A surface that mixes long, charged side chains with small nonpolar ones poses a chemical problem: a binder must cover the greasy parts without stripping water from charges it cannot pair. The target here, from an Enterobacterales IS110 family transposase, presents such a site, mostly on helices. The binder is an antibody Fv, numbered sequentially along each chain.

Target: MCTLGIDVSKNKIDLCLLTAGPGGKKKHKVLTNEPAVARKVVDWLNAQKCVPESVTVVLEATGIYHENLAYGLHEAGVSVCMANPCRAREF

Starting binder: VH: EVQLQQSGPDLVKPGASVKISCKTSGYKISLYDAHWVKQSHGKSLEWIGGIDGLDDKTSYNQKFKDKATMTVDKSSSTGYMELRSLTSEDSAVYYCTRYIRLSENGGYLLYWGQGTLVTVSS VL: DIQMTQTTSSLSASLGDRVTITCSASQGVSGYLNWYQQKPDGTVKLLIYYADDLNSGVPSRFSGSGSGTDYSLTISNLEPEDIATYYCQQDSSSPSTFGGGTKLEIK

Structure prediction before any mutation:
């Protein structure tokens, strides 16, 4: 299973992907936070051989900058979890 | 849970058209590519084409470009394929699928609908 | 178009056997070679993608191998539910094309 952490800000998102298996690799990517960003995340996951339905995403953001991404990823079939912004361990 | 639910079987006359539907659940078709595959009785599978659910861009197997038209209705998360000018050679089972692009060079067909039997009477 | 050949159209084997199904392409497909299982009721499932990557939920007794033009699907311990027809597919060059299928029957 692939696990994806996303740090969401106004203008960009920072992706940290841990691919499946023992000794799985960490991969990083930065994308512009724009209306179509969910599709670009999905395309990147597929390129990393991570089927979206088998991915758990942890989003961390303050305010509303994550709403478009969270909704789009849920619609793509990704399991989306929100980190608690007040008490979460940092991204 | 992901499902691609296709419309039921059709018995149609030569020269008519048929439109097959493929309703997706567990994901929105607008986030993925949908591909269509034909299987004639006793024969292998043939790739018809694909449509990008986001921007409606299509790619057709040249064999089918004058036979099939693929469309997407984003609001209902449903793909469609219309087959026109039907002949007995169009009698087949038609599958819709969710395509996964691995790279610009290729991908695979991850989830498949149950298939729609089209029978063209003579 | 790339022609995909599955030389064996029908194959009989016993429960517990190791079964290998082969697929060859008329030109190299750079690993963009997928395997599908079609049950007698017409249901189609992806088994293996990109030559040797196992799809989620597929039993580990299924494996893929090969490169260039020559590819194989192996079932290491044949079970009753493996009665099906197996298709290879290349997606390296448009149009995507399929092999003719190998029907697997259990003695």
């Amino acid at each position: 299973m692939c696990t994806l952490g996303i740090d969401v800000s106004k203008n960009k998102i920072d992706l940290c992907l841990l691919t499946a298996g023992p000794g799985g690799k960490k991969k990083h990517k930065v994308l512009t936070n724009e209306p179509a960003v969910a599709r670009k995340v999905v395309d990147w996951l597929n390129a990393q051989k991570c089927v979206p339905e088998s991915v758990t995403v942890v989003l961390e953001a303050t305010g509303i900058y994550h709403e478009n991404l969270a909704y789009g990823l849920h619609e793509a079939g990704v399991s989306v979890c929100m980190a608690n912004p007040c008490r979460a361990r940092e991204f | 849970e992901v499902q691609l639910q296709q419309s039921g079987p059709d018995l149609v006359k030569p020269g008519a058209s048929v439109k097959i539907s493929c309703k997706t659940s567990g994901y929105k078709i607008s986030l993925y590519d949908a591909h269509w595959v034909k299987q004639s009785h006793g024969k292998s599978l043939e790739w018809i084409g694909g449509i990008d659910g986001l921007d409606d861009k299509t790619s057709y197997n040249q064999k089918f470009k004058d036979k099939a038209t693929m469309t997407v209705d984003k609001s209902s998360s449903t793909g469609y394929m219309e087959l026109r000018s039907l002949t007995s050679e169009d009698s087949a089972v038609y599958y819709c699928t969710r395509y996964i692009r691995l790279s610009e060079n290729g991908g695979y067909l991850l989830y498949w609908g149950q298939g729609t039997l089209v029978t063209v009477s003579s | 178009d790339i022609q995909m050949t599955q030389t064996t159209s029908s194959l009989s084997a016993s429960l517990g056997d190791r079964v290998t199904i082969t697929c060859s392409a008329s030109q190299g497909v750079s690993g963009y070679l997928n395997w599908y299982q079609q049950k007698p009721d017409g249901t189609v499932k992806l088994l293996i993608y990109y030559a040797d990557d196992l799809n989620s939920g597929v039993p580990s007794r299924f494996s893929g191998s090969g490169s260039g033009t020559d590819y194989s699907l192996t079932i290491s311990n044949l079970e009753p539910e493996d009665i099906a027809t197996y298709y290879c597919q290349q997606d390296s060059s448009s149009p995507s094309t399929f092999g003719g299928g190998t029907k697997l029957e259990i003695k």

Nothing here is measured; every structure and outcome is computed. Each mutant is compared with the parent, meaning the best design so far.

## Heavy 54 and light 53

Phenylalanine in place of heavy Leu54 comes with threonine in place of light Asp53. The leucine rests against target Arg39, and the aspartate forms a salt bridge with target Lys49. The pair is predicted to hurt binding badly. No reliable pose emerges. Threonine cannot keep the salt bridge, a plausible cost, but neither substitution is tested alone.

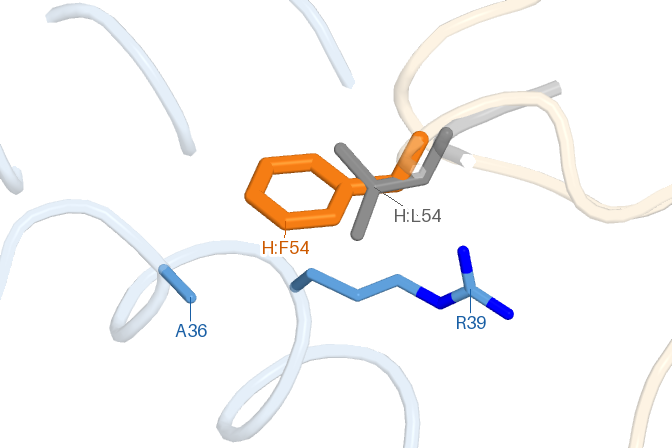
Phenylalanine (orange) in place of heavy Leu54 (gray), with target Ala36 and Arg39 (blue). Dashes in these pictures mark polar contacts in a single prediction; the description keeps to bonds found in a majority of the models.

## Heavy 26 and light 49

Next come threonine in place of heavy Gly26, which grazes target Gly77, and glutamate in place of light Tyr49, a framework residue lying against target Lys49. This mutant is expected to engage the target far less tightly than the parent. Its placement is uncertain. Glutamate might pair with lysine but gives up the ring's broad surface, while threonine may strain a backbone suited to glycine.

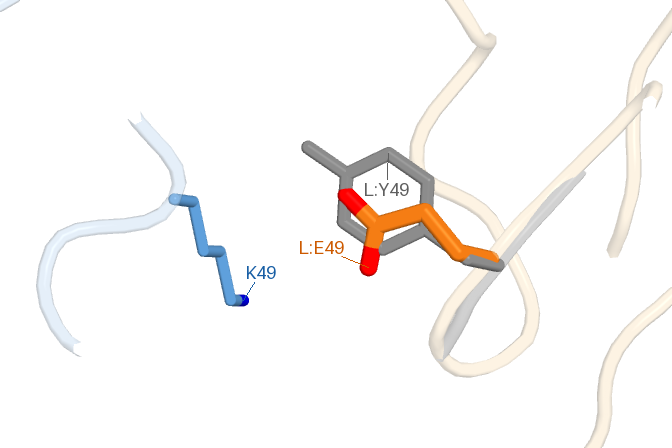
Glutamate in place of light Tyr49, overlaid on the parent's pose, with target Lys49.

## Heavy 31

We put phenylalanine in place of heavy Leu31, in CDR-H1. The leucine touches target Arg39, Glu75 and Ala76, and its backbone hydrogen-bonds to Arg39. The mutant performs better in the prediction and becomes the parent. Phenylalanine keeps those contacts and adds target Ala38 and Gly72. Such small residues leave room on a helix surface, which the larger ring probably fills.

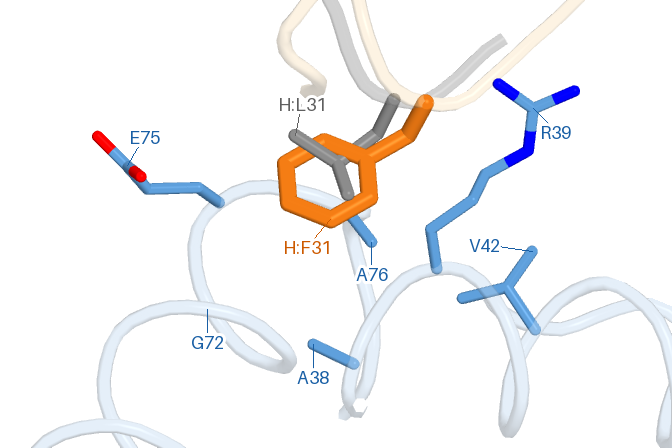
Phenylalanine in place of heavy Leu31, with target Ala38, Arg39, Val42, Gly72, Glu75 and Ala76.

## Heavy 28

This mutant has serine in place of heavy Lys28, which touches target Glu75 and shares a backbone-to-backbone hydrogen bond with it. The target should be bound about as well as before, and the parent stays. Both contacts survive, although heavy Tyr27 loses its packing on target Ala76. A main-chain bond needs no particular side chain, so lysine's charge seems dispensable.

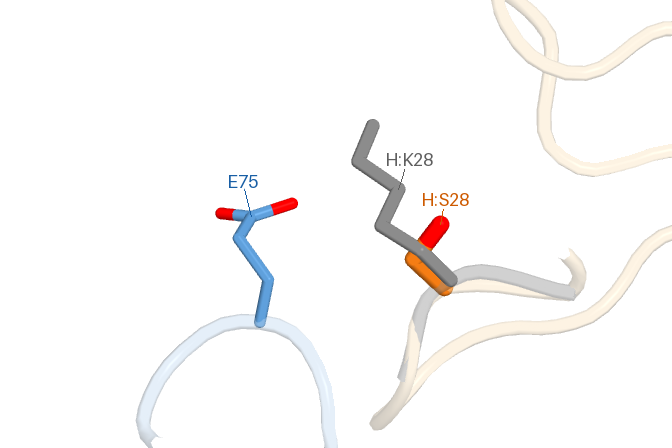
Serine in place of heavy Lys28, with target Glu75.

## Heavy 32 and 54

Aspartate in place of heavy Tyr32 accompanies tyrosine in place of heavy Leu54. Tyr32 covers target Val42, Pro52 and Ala76 and hydrogen-bonds to the Ala76 backbone; Leu54 meets target Arg39. In the model, the pair strongly disfavors complex formation. With no dependable pose we can only infer a cause, perhaps the cost of burying aspartate against nonpolar residues.

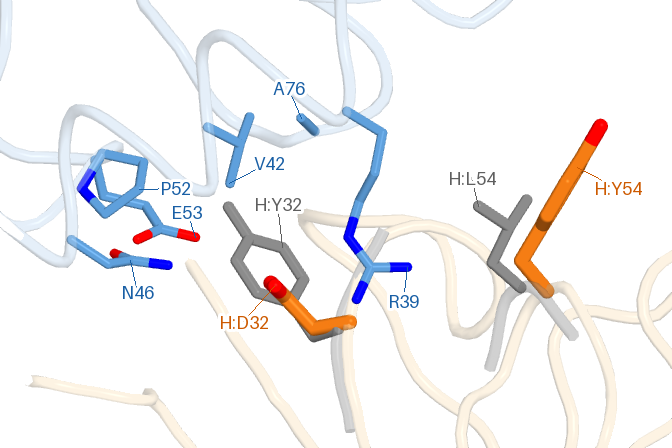
Aspartate and tyrosine in place of heavy Tyr32 and Leu54, overlaid on the parent's pose, with target Arg39, Val42, Asn46, Pro52, Glu53 and Ala76.

## Heavy 98 and 101

In CDR-H3, we try proline in place of heavy Arg98 and threonine in place of heavy Arg101. Arg98 forms a salt bridge with target Glu53, whereas Arg101 only brushes target Asn46 and Ala47. This mutant is predicted to bind much less tightly. It finds no convincing pose. Proline removes the charge pair and may distort the loop's base, though threonine could contribute too.

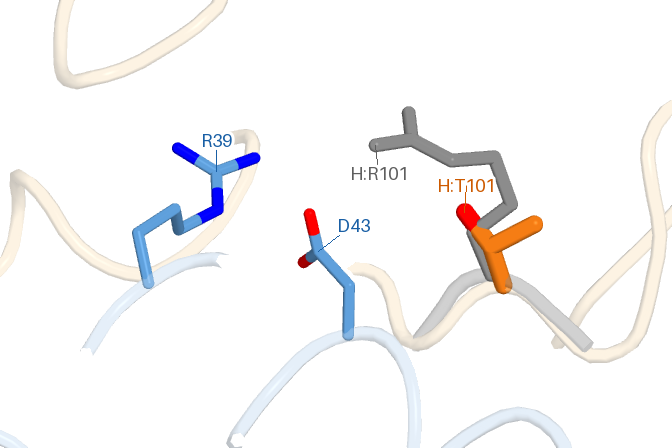
Threonine in place of heavy Arg101, overlaid on the parent's pose, with target Arg39 and Asp43.

## Heavy 31 and 32

Consider tyrosine in place of heavy Phe31 and asparagine in place of heavy Tyr32, neighboring rings that together span the target's Ala38, Arg39, Val42, Pro52, Gly72, Glu75 and Ala76. The change hurts predicted binding. Tyr31 keeps only Gly72, Glu75 and Ala76, and Asn32 merely grazes Arg39. Heavy Tyr27 and Tyr111 also lose packing. The added hydroxyl may displace ring 31, but the asparagine confounds that reading.

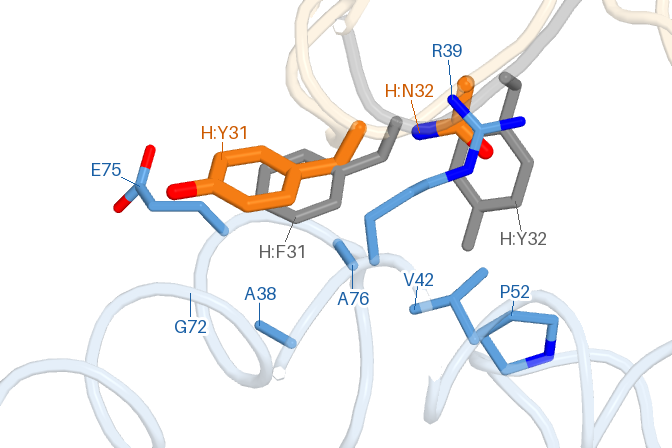
Tyrosine and asparagine in place of heavy Phe31 and Tyr32, with target Ala38, Arg39, Val42, Pro52, Gly72, Glu75 and Ala76.

## Histidine at heavy 31

Now we put histidine in place of heavy Phe31, the ring lying between target Ala38, Arg39, Gly72, Glu75 and Ala76. The mutant is modelled to engage the target far less tightly. No trustworthy pose results. Histidine is aromatic but polar, and leucine serves better here, so this position apparently needs hydrophobicity more than a ring as such.

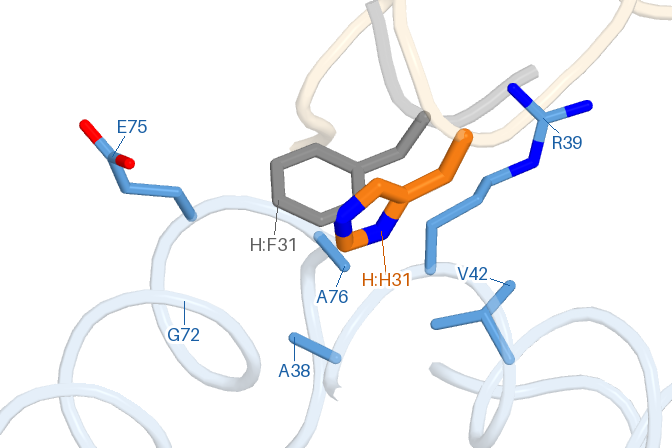
Histidine in place of heavy Phe31, overlaid on the parent's pose, with target Ala38, Arg39, Val42, Gly72, Glu75 and Ala76.

## Heavy 100 and 102

Leucine in place of heavy Ile100 joins glycine in place of heavy Leu102. Ile100 sits against target Asn46, while Leu102 skims Asn46, Ala47 and Lys49. The mutant's computed performance is worse than the parent's. Leu100 adds target Val51 and heavy Ser103 reaches target Ala47, but light Tyr49 loses target Lys49. Glycine may loosen the loop; the contacts alone do not settle it.

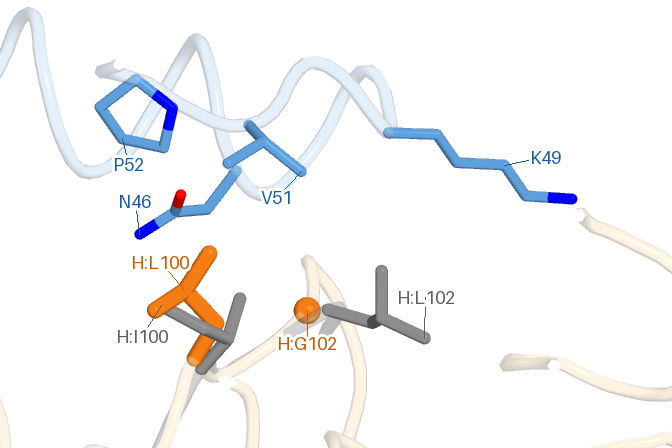
Leucine and glycine in place of heavy Ile100 and Leu102, with target Asn46, Lys49, Val51 and Pro52.

## Heavy 101 and light 50

Here we have valine in place of heavy Arg101, marginally touching target Asn46 and Ala47, and phenylalanine in place of light Tyr50, which leans on target Lys49. The target is expected to be bound far worse. The pose is unresolved, and the old contacts explain little. Both mutants lacking Arg101 fare badly, but each carries a second substitution.

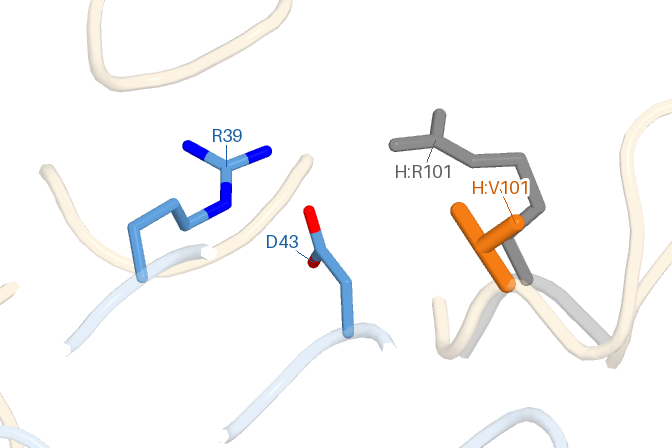
Valine in place of heavy Arg101, with target Arg39 and Asp43.

## Heavy 32 and light 49

We combine glycine in place of heavy Tyr32, which covers target Val42, Pro52 and Ala76, with phenylalanine in place of light Tyr49, beside target Lys49. The pair seems to favor complex formation in the model, and both substitutions enter the parent.

Phe49 still lies against Lys49, and heavy Leu110 gains target Val51. Gly32 hardly touches target Arg39, heavy Phe31 loses its backbone hydrogen bond, and heavy Tyr111 loses packing on target Glu53. These contacts do not readily explain the gain. Glycine may let the loops settle without introducing a polar group, as aspartate and asparagine do, but credit cannot be assigned.

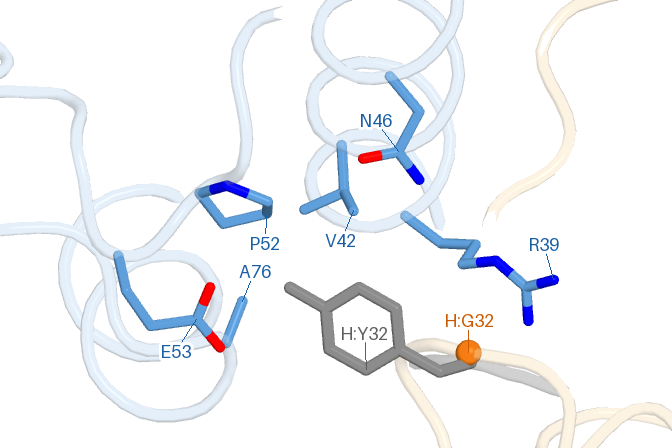
Glycine in place of heavy Tyr32, with target Arg39, Val42, Asn46, Pro52, Glu53 and Ala76.

## Heavy 27 and 54

Leucine in place of heavy Tyr27 is paired with phenylalanine in place of heavy Leu54. Tyr27 lightly touches target Glu53, Glu75 and Ala76, and Leu54 meets target Arg39. The mutant should bind much less tightly, by prediction. It has no credible pose, so we cannot see which substitution matters.

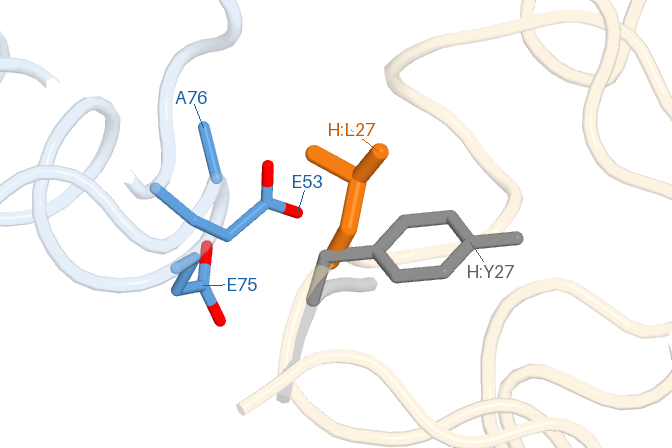
Leucine in place of heavy Tyr27, overlaid on the parent's pose, with target Glu53, Glu75 and Ala76.

## Heavy 52 and 100

Take tyrosine in place of heavy Asp52, a salt-bridge partner of target Arg39, and aspartate in place of heavy Ile100, which contacts target Asn46. Predicted binding suffers greatly. No firm pose is found. Either could be costly, since one removes a countercharge and the other puts charge where a nonpolar side chain sat.

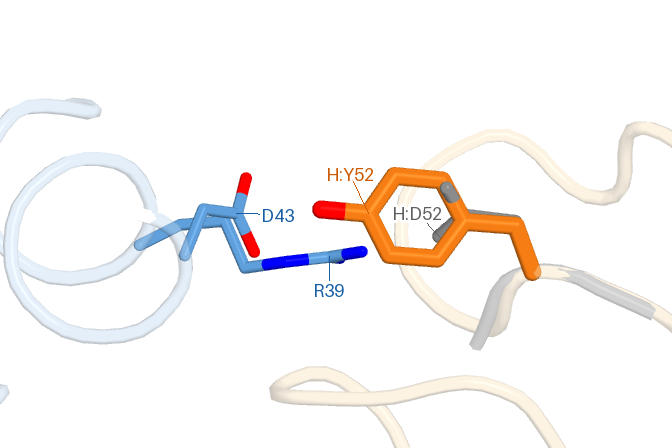
Tyrosine in place of heavy Asp52, overlaid on the parent's pose, with target Arg39 and Asp43.

## Heavy 28 and 33

Serine in place of heavy Lys28, next to target Glu75, returns with tryptophan in place of heavy Asp33, the other salt-bridge partner of target Arg39. This mutant is computed to engage the target less tightly. Ser28 holds Glu75, but Trp33 scarcely reaches Arg39, and heavy Ser30 loses its backbone hydrogen bond there. New hydrogen bonds from heavy Arg98 to target Ala76 and heavy Tyr111 to target Glu53 do not compensate. Since serine was neutral earlier, the lost salt bridge is the likelier cause.

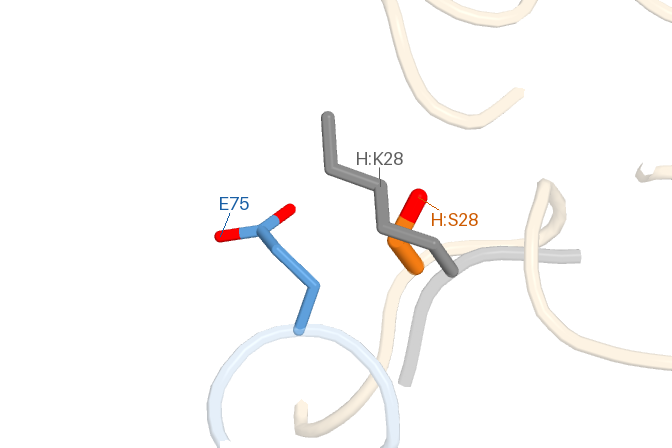
Serine in place of heavy Lys28, with target Glu75.

## Heavy 27

Now leucine in place of heavy Tyr27 stands alone, removing a ring that skims target Glu53, Glu75 and Ala76. The mutant is predicted to perform worse. Leu27 packs against Ala76 and heavy Tyr111 hydrogen-bonds to Glu53, but Glu53 loses both its salt bridge with heavy Arg98 and its contact with heavy Val2. The tyrosine probably helps position these neighbors.

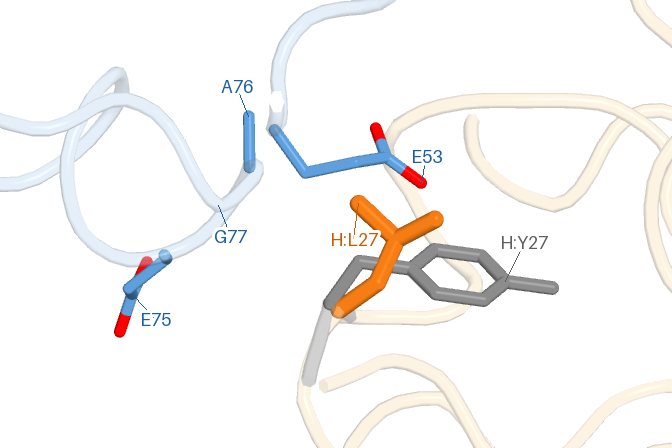
Leucine in place of heavy Tyr27, with target Glu53, Glu75, Ala76 and Gly77.

## Heavy 54 and 111

Phenylalanine in place of heavy Leu54, against target Arg39, comes with asparagine in place of heavy Tyr111, which brushes target Val51 and Glu53. The target is expected to be bound better, and this mutant becomes the parent. Phe54 keeps Arg39 and adds target Ala36, Asn111 makes no lasting contact, and heavy Ile100 gains Val51. A ring can lie flat along arginine, which may help. Yet Phe54 also appears in two much poorer mutants, so its value may depend on accompanying substitutions.

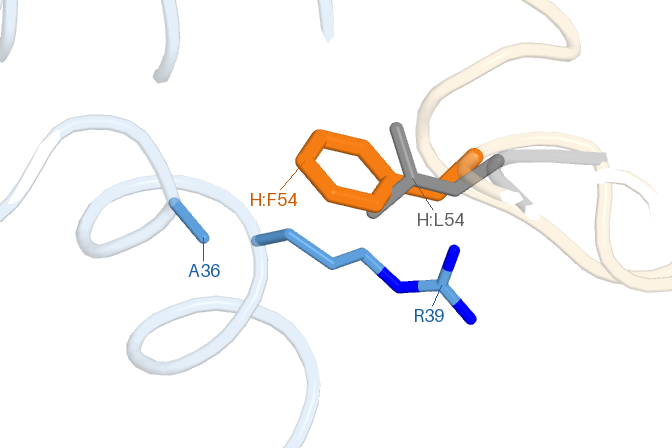
Phenylalanine in place of heavy Leu54, with target Ala36 and Arg39.

## Heavy 54

We put aspartate in place of heavy Phe54, which covers target Ala36 and Arg39. In the model, this strongly disfavors complex formation. No well-defined pose remains. Arg39 already pairs with heavy Asp33 and Asp52, so a third carboxylate probably brings repulsion while sacrificing nonpolar cover.

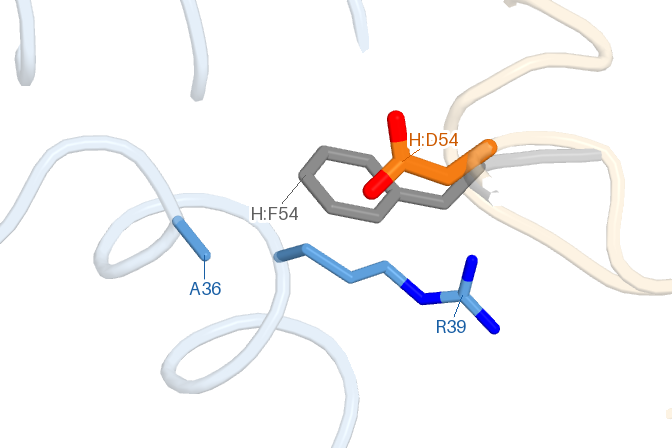
Aspartate in place of heavy Phe54, overlaid on the parent's pose, with target Ala36 and Arg39.

## What this target asks of a binder

The best design carries heavy Phe31, Gly32, Phe54 and Asn111, plus light Phe49. It is predicted to bind far better than the starting Fv, with a confidently modelled interface.

Final binder: VH: EVQLQQSGPDLVKPGASVKISCKTSGYKISFGDAHWVKQSHGKSLEWIGGIDGFDDKTSYNQKFKDKATMTVDKSSSTGYMELRSLTSEDSAVYYCTRYIRLSENGGYLLNWGQGTLVTVSS VL: DIQMTQTTSSLSASLGDRVTITCSASQGVSGYLNWYQQKPDGTVKLLIFYADDLNSGVPSRFSGSGSGTDYSLTISNLEPEDIATYYCQQDSSSPSTFGGGTKLEIK

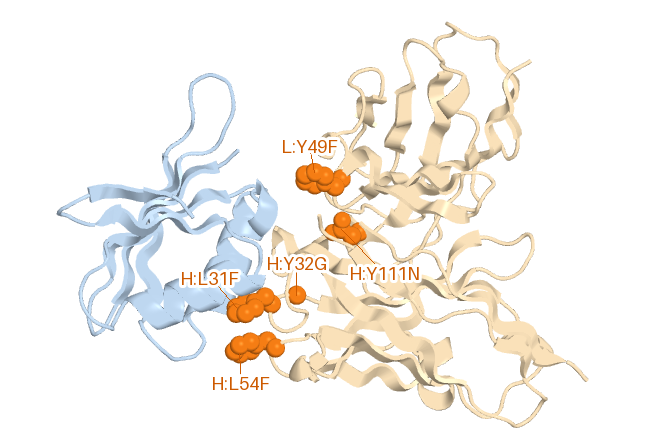
The final complex, with the target pale blue, the binder pale orange and side chains that differ from the start as orange spheres.

The predictions favor surrounding target Arg39 with aspartates at heavy 33 and 52 and hydrophobic side chains at heavy 31 and 54. Phenylalanine at 31 is the one gain traced to a single substitution. They also favor keeping heavy Arg98 opposite target Glu53, supported by heavy Val2 and probably Tyr27, and flanking target Lys49 with light Asp53, an aromatic ring at light 49 and heavy Leu102. Aliphatic side chains at heavy 100 and 110 cover target Val51. Heavy 28 holds target Glu75 through its backbone and accepts serine, while heavy 32 can be as small as glycine.

The predictions argue against histidine at heavy 31, aspartate at heavy 54 and leucine at heavy 27. More tentatively, because the evidence comes from paired substitutions, they discourage breaking the salt bridges, replacing heavy Arg101, or adding acidic groups at heavy 32, heavy 100 or light 49.